# Side-chain requirements of a minibinder against ribonuclease VapC

The site considered here on the bacterial ribonuclease VapC poses a problem of mixed chemistry. Its helices and adjoining loops place hydrophobic side chains close to carboxylates and exposed backbone groups. A binder must cover the nonpolar surface while compensating any polar group that it separates from water.

Target sequence: MAAPDGLLDTNILVYAFTTDPRCATAEKLLAKGCLVSVQGLNEFANVAHRKLGMSWSEIGDALTIIRTLCPRILPLDVETHAEAVAQAGRHGLSFYDALVIAAALRANCATLWSEDMQHGRIIDGRLRILNPFAVE

Starting sequence of the 70-residue minibinder: RRFAFYYRLPAEERAFLRRRGGKRFERIMRFQSVVDVAFEAGSITEEQEEAFLEYALERLRELYRELAEA

Predicted complex (target, then binder):
Amino acid sequence: MAAPDGLLDTNILVYAFTTDPRCATAEKLLAKGCLVSVQGLNEFANVAHRKLGMSWSEIGDALTIIRTLCPRILPLDVETHAEAVAQAGRHGLSFYDALVIAAALRANCATLWSEDMQHGRIIDGRLRILNPFAVE
Amino acid sequence: RRFAFYYRLPAEERAFLRRRGGKRFERIMRFQSVVDVAFEAGSITEEQEEAFLEYALERLRELYRELAEA
């Protein structure tokens, strides 16, 4: 059977295409063939354009690599949206964090790789949030 | 592979791009780095790696030509 799957949050995708020192760790996770969500790809495109000043051509190139390396892409659908609302209410999460968590839960991921959420937190007894940049 | 397509540019063009290429040069080199790491991890085939790196090399040549004509 395949190794346990991990879902990559948006910032990891972003760091892989910057000169931030975290880029080395980010590119290794990206190369492992982790899961990504359509929501994460949408946020990547927005951040890359608005914050990094990447052209749409550059963003398209980056998205092509991301989709090639992470071919399992989790959809954004009504069921994921409904789960996100429940998760946001249950845990006091921002809605976009709740969307990522909902996607990971619905895909039965063991790990959510995220810098911006609490490292080590366990959601519903089965999804572990890990910060890949944490020194531990 | 350890000699990414970037090194197929003449040394003078590489030095020029390092000096004058700015953010566009940096992003092309980041793209190449992701491709190199993915190949070493076994996540893409040699044919996929070659295609991505040839694309990156073409982007570097376009950047060089644009800047040299300015």

All structures and binding outcomes described here were computed, and none was measured experimentally. In each trial, a script introduced mutations into the best design so far, termed the reference, and the variant was ranked against it. Mutations always refer to the binder.

## 1. Q48M

Q48M scored about level with the starting design, which remained the reference. Glutamine at this helix 4 position only grazed target T68, and methionine did the same. The position appeared too peripheral for the exchange of an amide for a nonpolar thioether to matter.

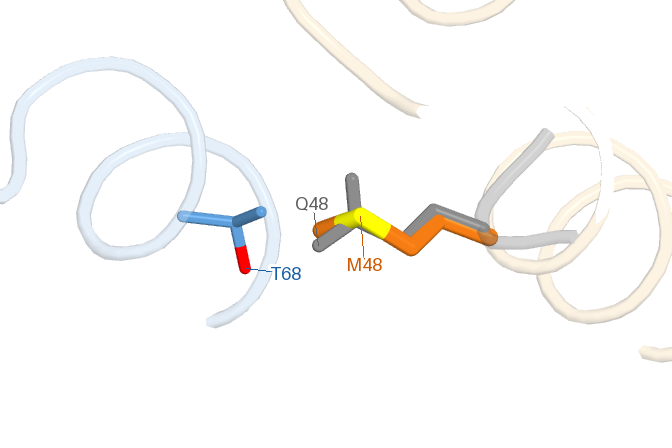
Q48M beside target T68, with the old side chain in gray, the new one in orange and target residues in blue. Throughout, dashed lines are the polar contacts of just the one model drawn; only those that persist from model to model count as bonds in the text.

## 2. F31W

F31W was predicted to bind worse. Binder F31, in helix 3, had rested against target D61 and I65, whereas the tryptophan variant could not be placed reliably. The wider, rigid indole may have fitted this space poorly.

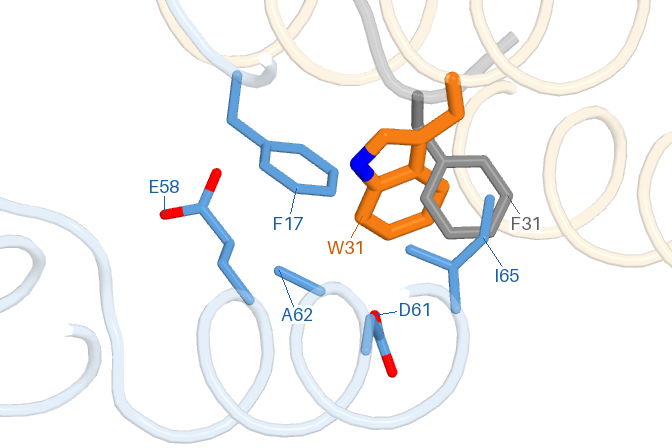
F31W among target F17, E58, D61, A62 and I65.

## 3. E26I+E69A

E26I+E69A gave a predicted gain and became the reference. In helix 3, binder E26 had lain against target T19, which isoleucine scarcely reached. Position 69, in helix 4, had no consistent target contact before or after. Removing two carboxylates may have eased repulsion from an acidic site, but the contacts did not explain the gain, and neither mutation was tested alone.

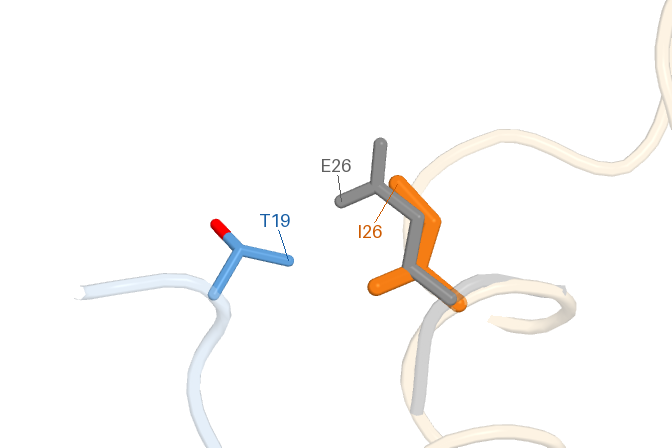
E26I beside target T19.

## 4. S33F

S33F scored far below the new reference. The helix 3 serine had formed a hydrogen bond with target E27, and no dependable binding arrangement emerged for the variant. Phenylalanine has no hydroxyl to offer the carboxylate, and its bulk may also have crowded the interface.

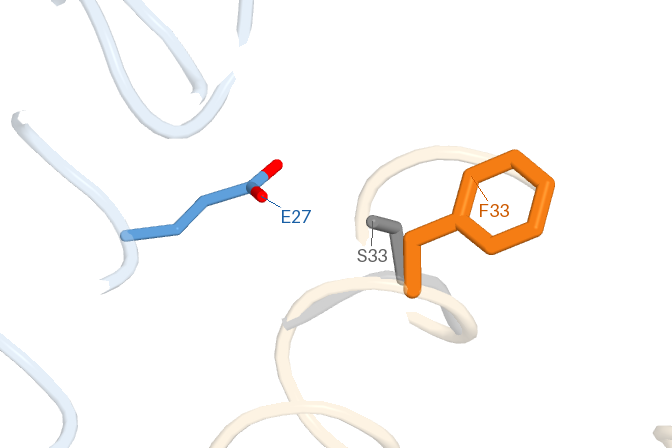
S33F beside target E27.

## 5. R27K+V35T

R27K+V35T produced a large predicted loss. Binder R27 had made a salt bridge with target E58, a hydrogen bond to the L52 backbone and a contact with M54. Further along helix 3, V35 had touched target I65. The variant, with a shorter cation and a hydroxyl in place of a methyl group, had no well-defined position on the target. This trial alone could not apportion the loss.

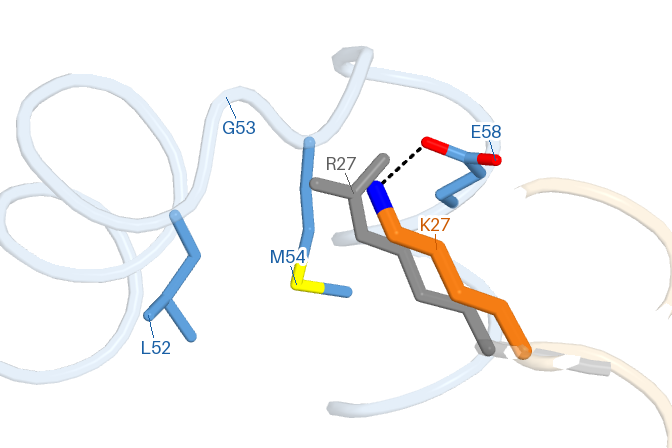
R27K with target L52, G53, M54 and E58.

## 6. R30H+Y55F

R30H+Y55F was predicted to bind far worse. From helix 3, R30 had donated hydrogen bonds to the target backbone at A16 and T18, lain against F17, T18 and C23, and paired with E27. From helix 4, Y55 had contacted target D61 and hydrogen-bonded to it. Histidine lacks arginine's reach and phenylalanine lacks tyrosine's hydroxyl, so either could explain why no reliable complex was obtained.

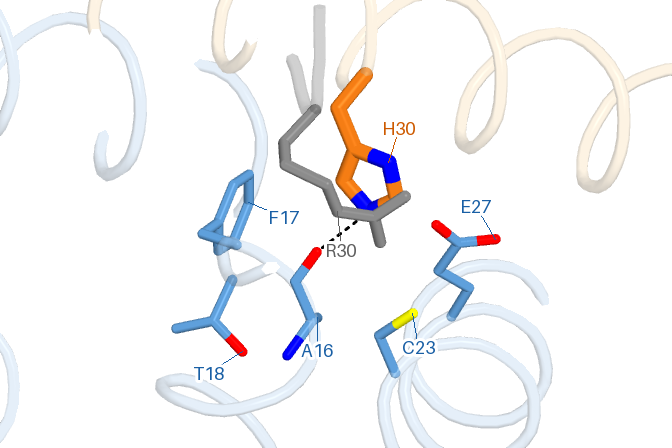
R30H with target A16, F17, T18, C23 and E27.

## 7. R24N

R24N greatly underperformed the reference in silico. Binder R24, in helix 3, had only brushed target E58, yet the variant could not be positioned with confidence. So slight a contact did not explain the result, although a loss of long-range attraction or of helix stability was possible.

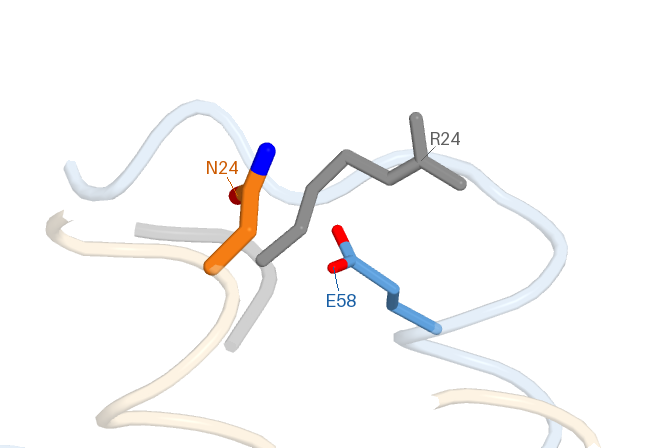
R24N beside target E58.

## 8. S43Y

S43Y scored far below the reference. Serine in this binder loop had hydrogen-bonded to the backbone of target A31, and with tyrosine the binding mode became uncertain. Tyrosine carries its hydroxyl at the far end of a ring, probably too far out to reproduce such a close interaction.

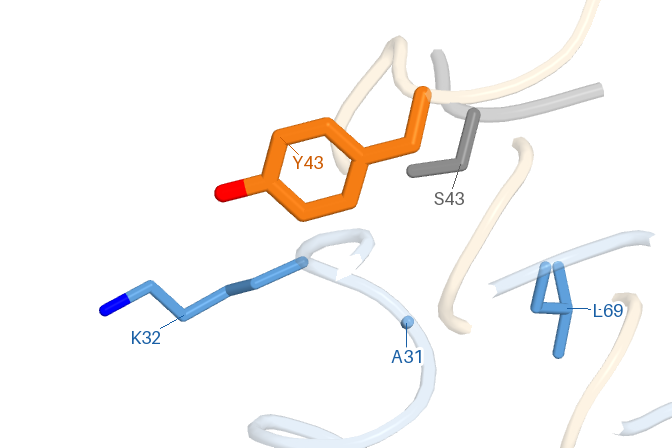
S43Y with target A31, K32 and L69.

## 9. R27K

R27K alone brought a large predicted loss. As in trial 5, no credible complex replaced the one in which arginine had engaged target L52, M54 and E58, so V35T was not needed for that outcome. Because lysine preserved the charge, the site seemed to depend on the length and multiple hydrogen-bond donors of arginine.

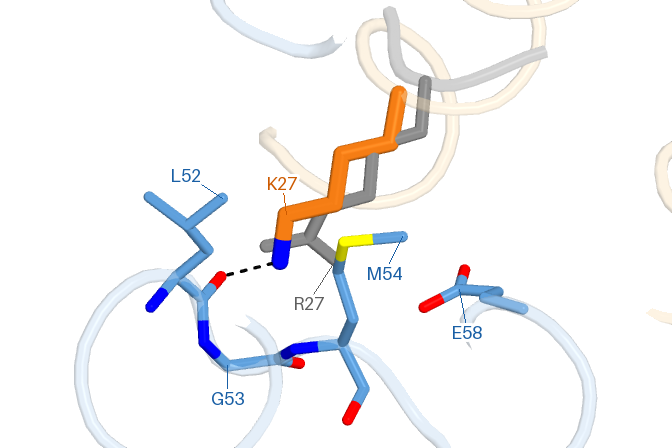
R27K near target L52, G53, M54 and E58.

## 10. R30M+S43V

R30M+S43V was predicted to bind far worse, and its placement was unresolved. Methionine could mimic the aliphatic stem of binder R30, but not its bonds to target E27 or the A16 and T18 backbone. Valine likewise lacked the hydroxyl with which serine could engage target A31. Both losses of polar chemistry may have contributed.

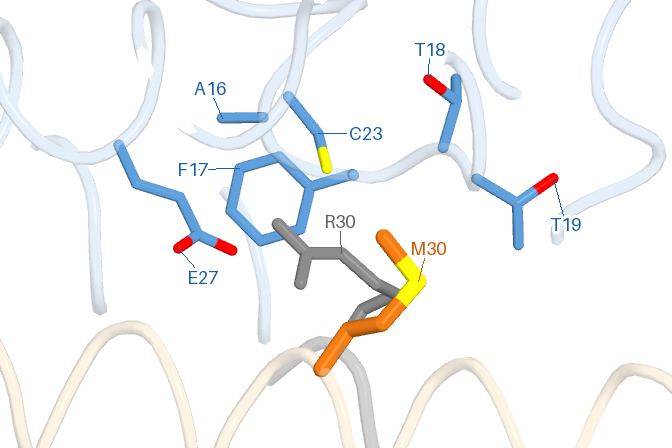
R30M with target A16, F17, T18, T19, C23 and E27.

## 11. V34F+S43V

V34F+S43V also scored far below the reference. Binder V34, in helix 3, had sat against target F17, while the loop serine had bonded to target A31. The variant yielded no trustworthy arrangement, which could have reflected crowding by the new ring, loss of the hydrogen bond, or both.

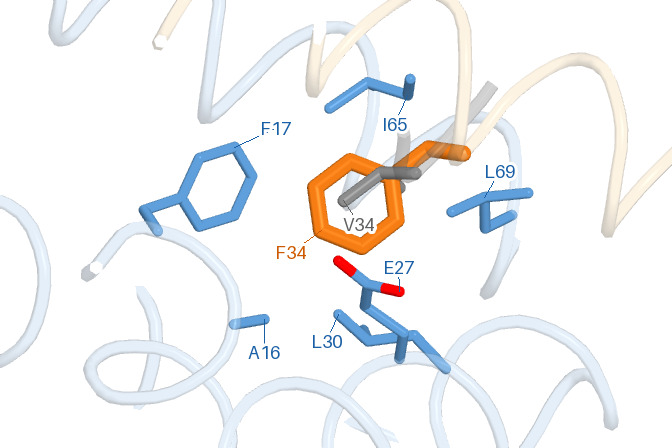
V34F with target A16, F17, E27, L30, I65 and L69.

## 12. V34F

V34F by itself caused a large predicted loss. Even with binder S43 intact, enlarging the valine that met target F17 left the complex poorly defined. Hydrophobic character was apparently insufficient where space was limited. Since this mutation could account for trial 11, the effect of S43V remained unknown.

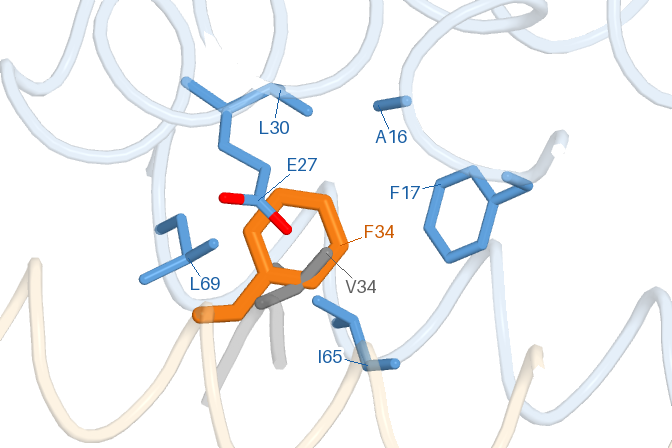
V34F among target A16, F17, E27, L30, I65 and L69.

## 13. Y55R

Y55R was predicted to bind far better and was carried forward alongside E26I+E69A. Tyrosine had offered target D61 a neutral hydrogen bond. Arginine stayed against D61, formed a salt bridge with it and hydrogen-bonded to target S57, suggesting that a long cation suited this acidic helix. Elsewhere, binder R30, V34 and R59 gained contacts with target T19, A16 and S57, respectively, consistent with closer seating overall.

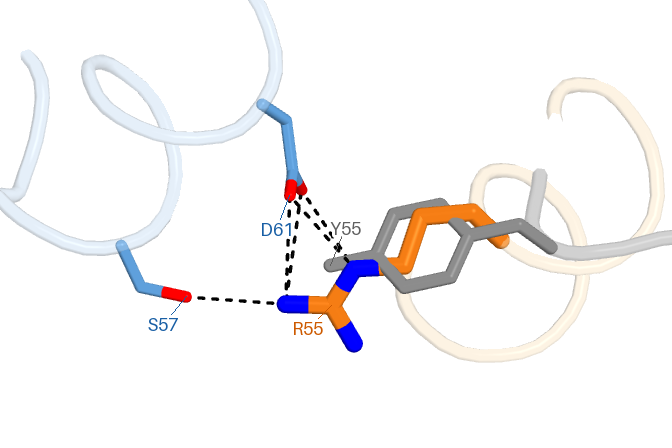
Y55R with target S57 and D61.

## 14. S43L

S43L underperformed the updated reference in silico by a wide margin. Leucine made nonpolar contacts with target A31 and L69 but gave up the hydrogen bond to the A31 backbone. Although binder I26 gained contact with target T19, binder R30 lost both its T19 contact and its bond to the T18 backbone, and binder V34 parted from target A16. The larger loop residue may thus have displaced helix 3.

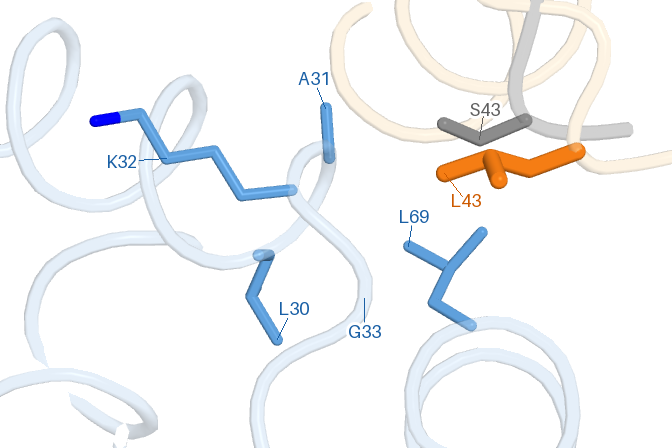
S43L with target L30, A31, K32, G33 and L69.

## 15. S33N+R59H

S33N+R59H gave a large predicted loss. Asparagine retained the serine's hydrogen bond to target E27. In helix 4, R59 had hydrogen-bonded to target S57 and formed a salt bridge with D61, whereas histidine touched S57 and E58 and offered D61 only a hydrogen bond.

Binder R27 gained a bond to the target G53 backbone and binder F31 reached target F17 and A62, while binder V37 lost target K28. The missing salt bridge was a plausible cause of the decline, but a cost from S33N could not be excluded.

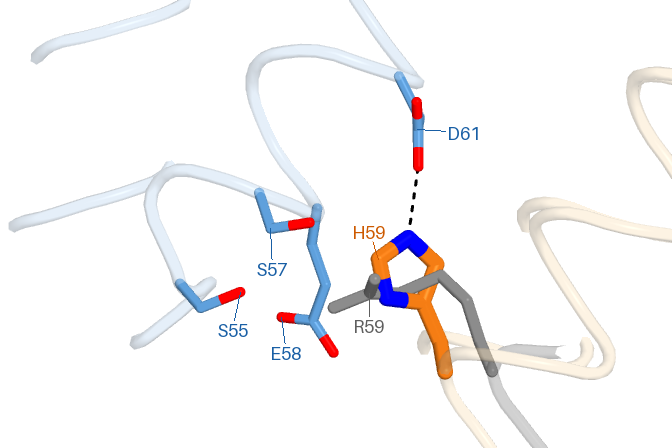
R59H with target S55, S57, E58 and D61.

## 16. V35K

V35K scored below the reference. Lysine kept the valine's contact with target I65, and binder F31 gained contacts with target F17, M54 and A62. However, binder R30 and F52 separated from target T19 and T64, respectively, and binder R55 lost its bond to target S57. A long, charged residue beside nonpolar I65 may have shifted the interface unfavorably.

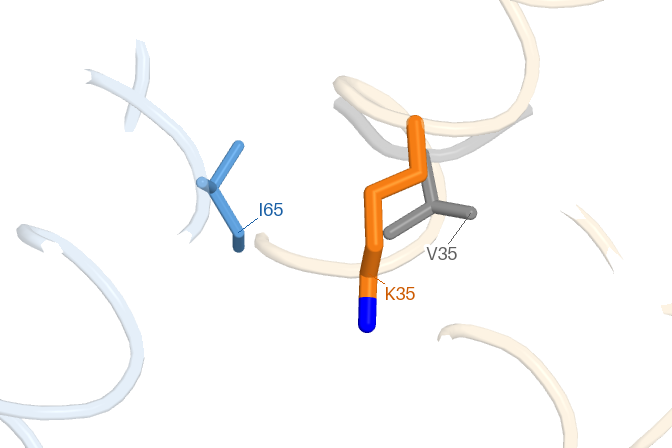
V35K beside target I65.

## 17. A38M+F52S

A38M+F52S was predicted to bind far worse. A38, in binder helix 3, had met target L69, and F52, in binder helix 4, had covered target T64, I65 and T68. No convincing complex was obtained. One mutation may have overfilled a close contact and the other left a gap, but their effects were not separated.

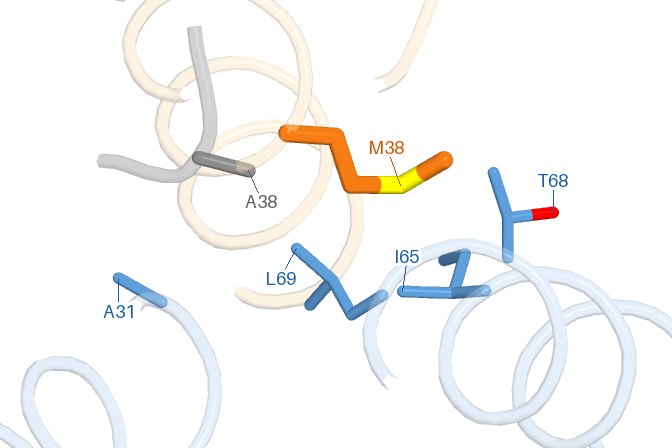
A38M with target A31, I65, T68 and L69.

## 18. F52V

F52V resulted in a predicted loss. Valine still reached target I65 but no longer T64 or T68. Binder R55 lost its hydrogen bond to target S57, and binder R59 its packing against that residue. Binder F31 again gained contacts with target F17, M54 and A62, but these apparently could not replace the broad coverage of the aromatic ring at position 52.

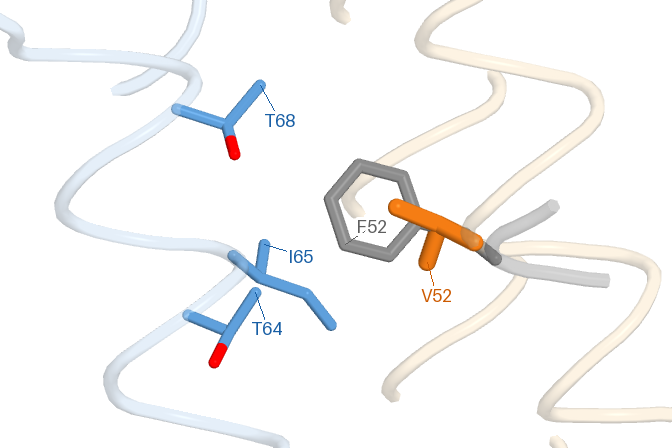
F52V with target T64, I65 and T68.

## 19. F31R

F31R outperformed the reference in silico and replaced it. Arginine preserved the contacts with target D61 and I65, added F17, E58 and A62, and formed salt bridges with both E58 and D61. Binder A38 also gained contact with target A31. In exchange, binder R55 lost its bond to target S57 and its packing against D61, and binder R59 its packing against target S57. Unlike the rigid tryptophan of trial 2, arginine could probably thread along the nonpolar surface while delivering charge to the neighboring carboxylates.

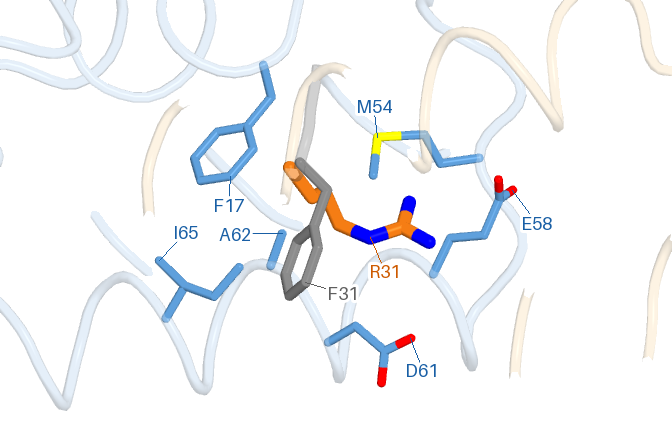
F31R with target F17, M54, E58, D61, A62 and I65.

## The resulting design and the preferences of the site

The best design overall carried E26I+F31R+Y55R+E69A. It was predicted to bind far better than the starting design, and its interface was modelled with confidence.

Final sequence: RRFAFYYRLPAEERAFLRRRGGKRFIRIMRRQSVVDVAFEAGSITEEQEEAFLERALERLRELYRELAAA

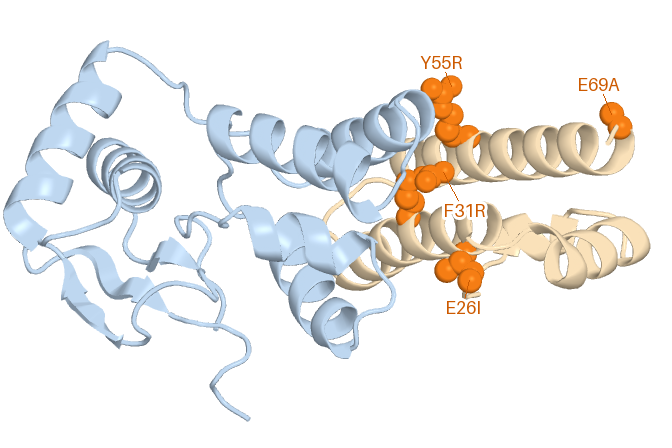
The final complex, with the target in pale blue, the binder in pale orange and the side chains that differ from the start as orange spheres.

The predictions favored an interface carried by binder helices 3 and 4, with arginines facing the target's acidic residues. Binder R27 paired with target E58, binder R31 with both E58 and D61, and binder R55 and R59 with D61. Binder R30 linked target E27 to the backbone at A16 and T18. Single mutations supported arginine at positions 27, 31 and 55, and at the peripheral position 24, whereas the evidence for 30 and 59 came from contacts and paired mutations. Positive charge alone did not suffice, since lysine scored below the reference at both 27 and 35.

Around these charges, the predictions favored closely matched sizes: compact nonpolar residues at binder positions 34 and 35, a broad aromatic ring at 52, and a small hydrogen-bonding serine at 33 and 43. Binder V37 and A38 completed the nonpolar face, although neither was varied alone. The changes to avoid, on this computed evidence, were shortening the arginines, introducing tryptophan at 31, shrinking F52, and placing bulky side chains at 33, 34 or 43.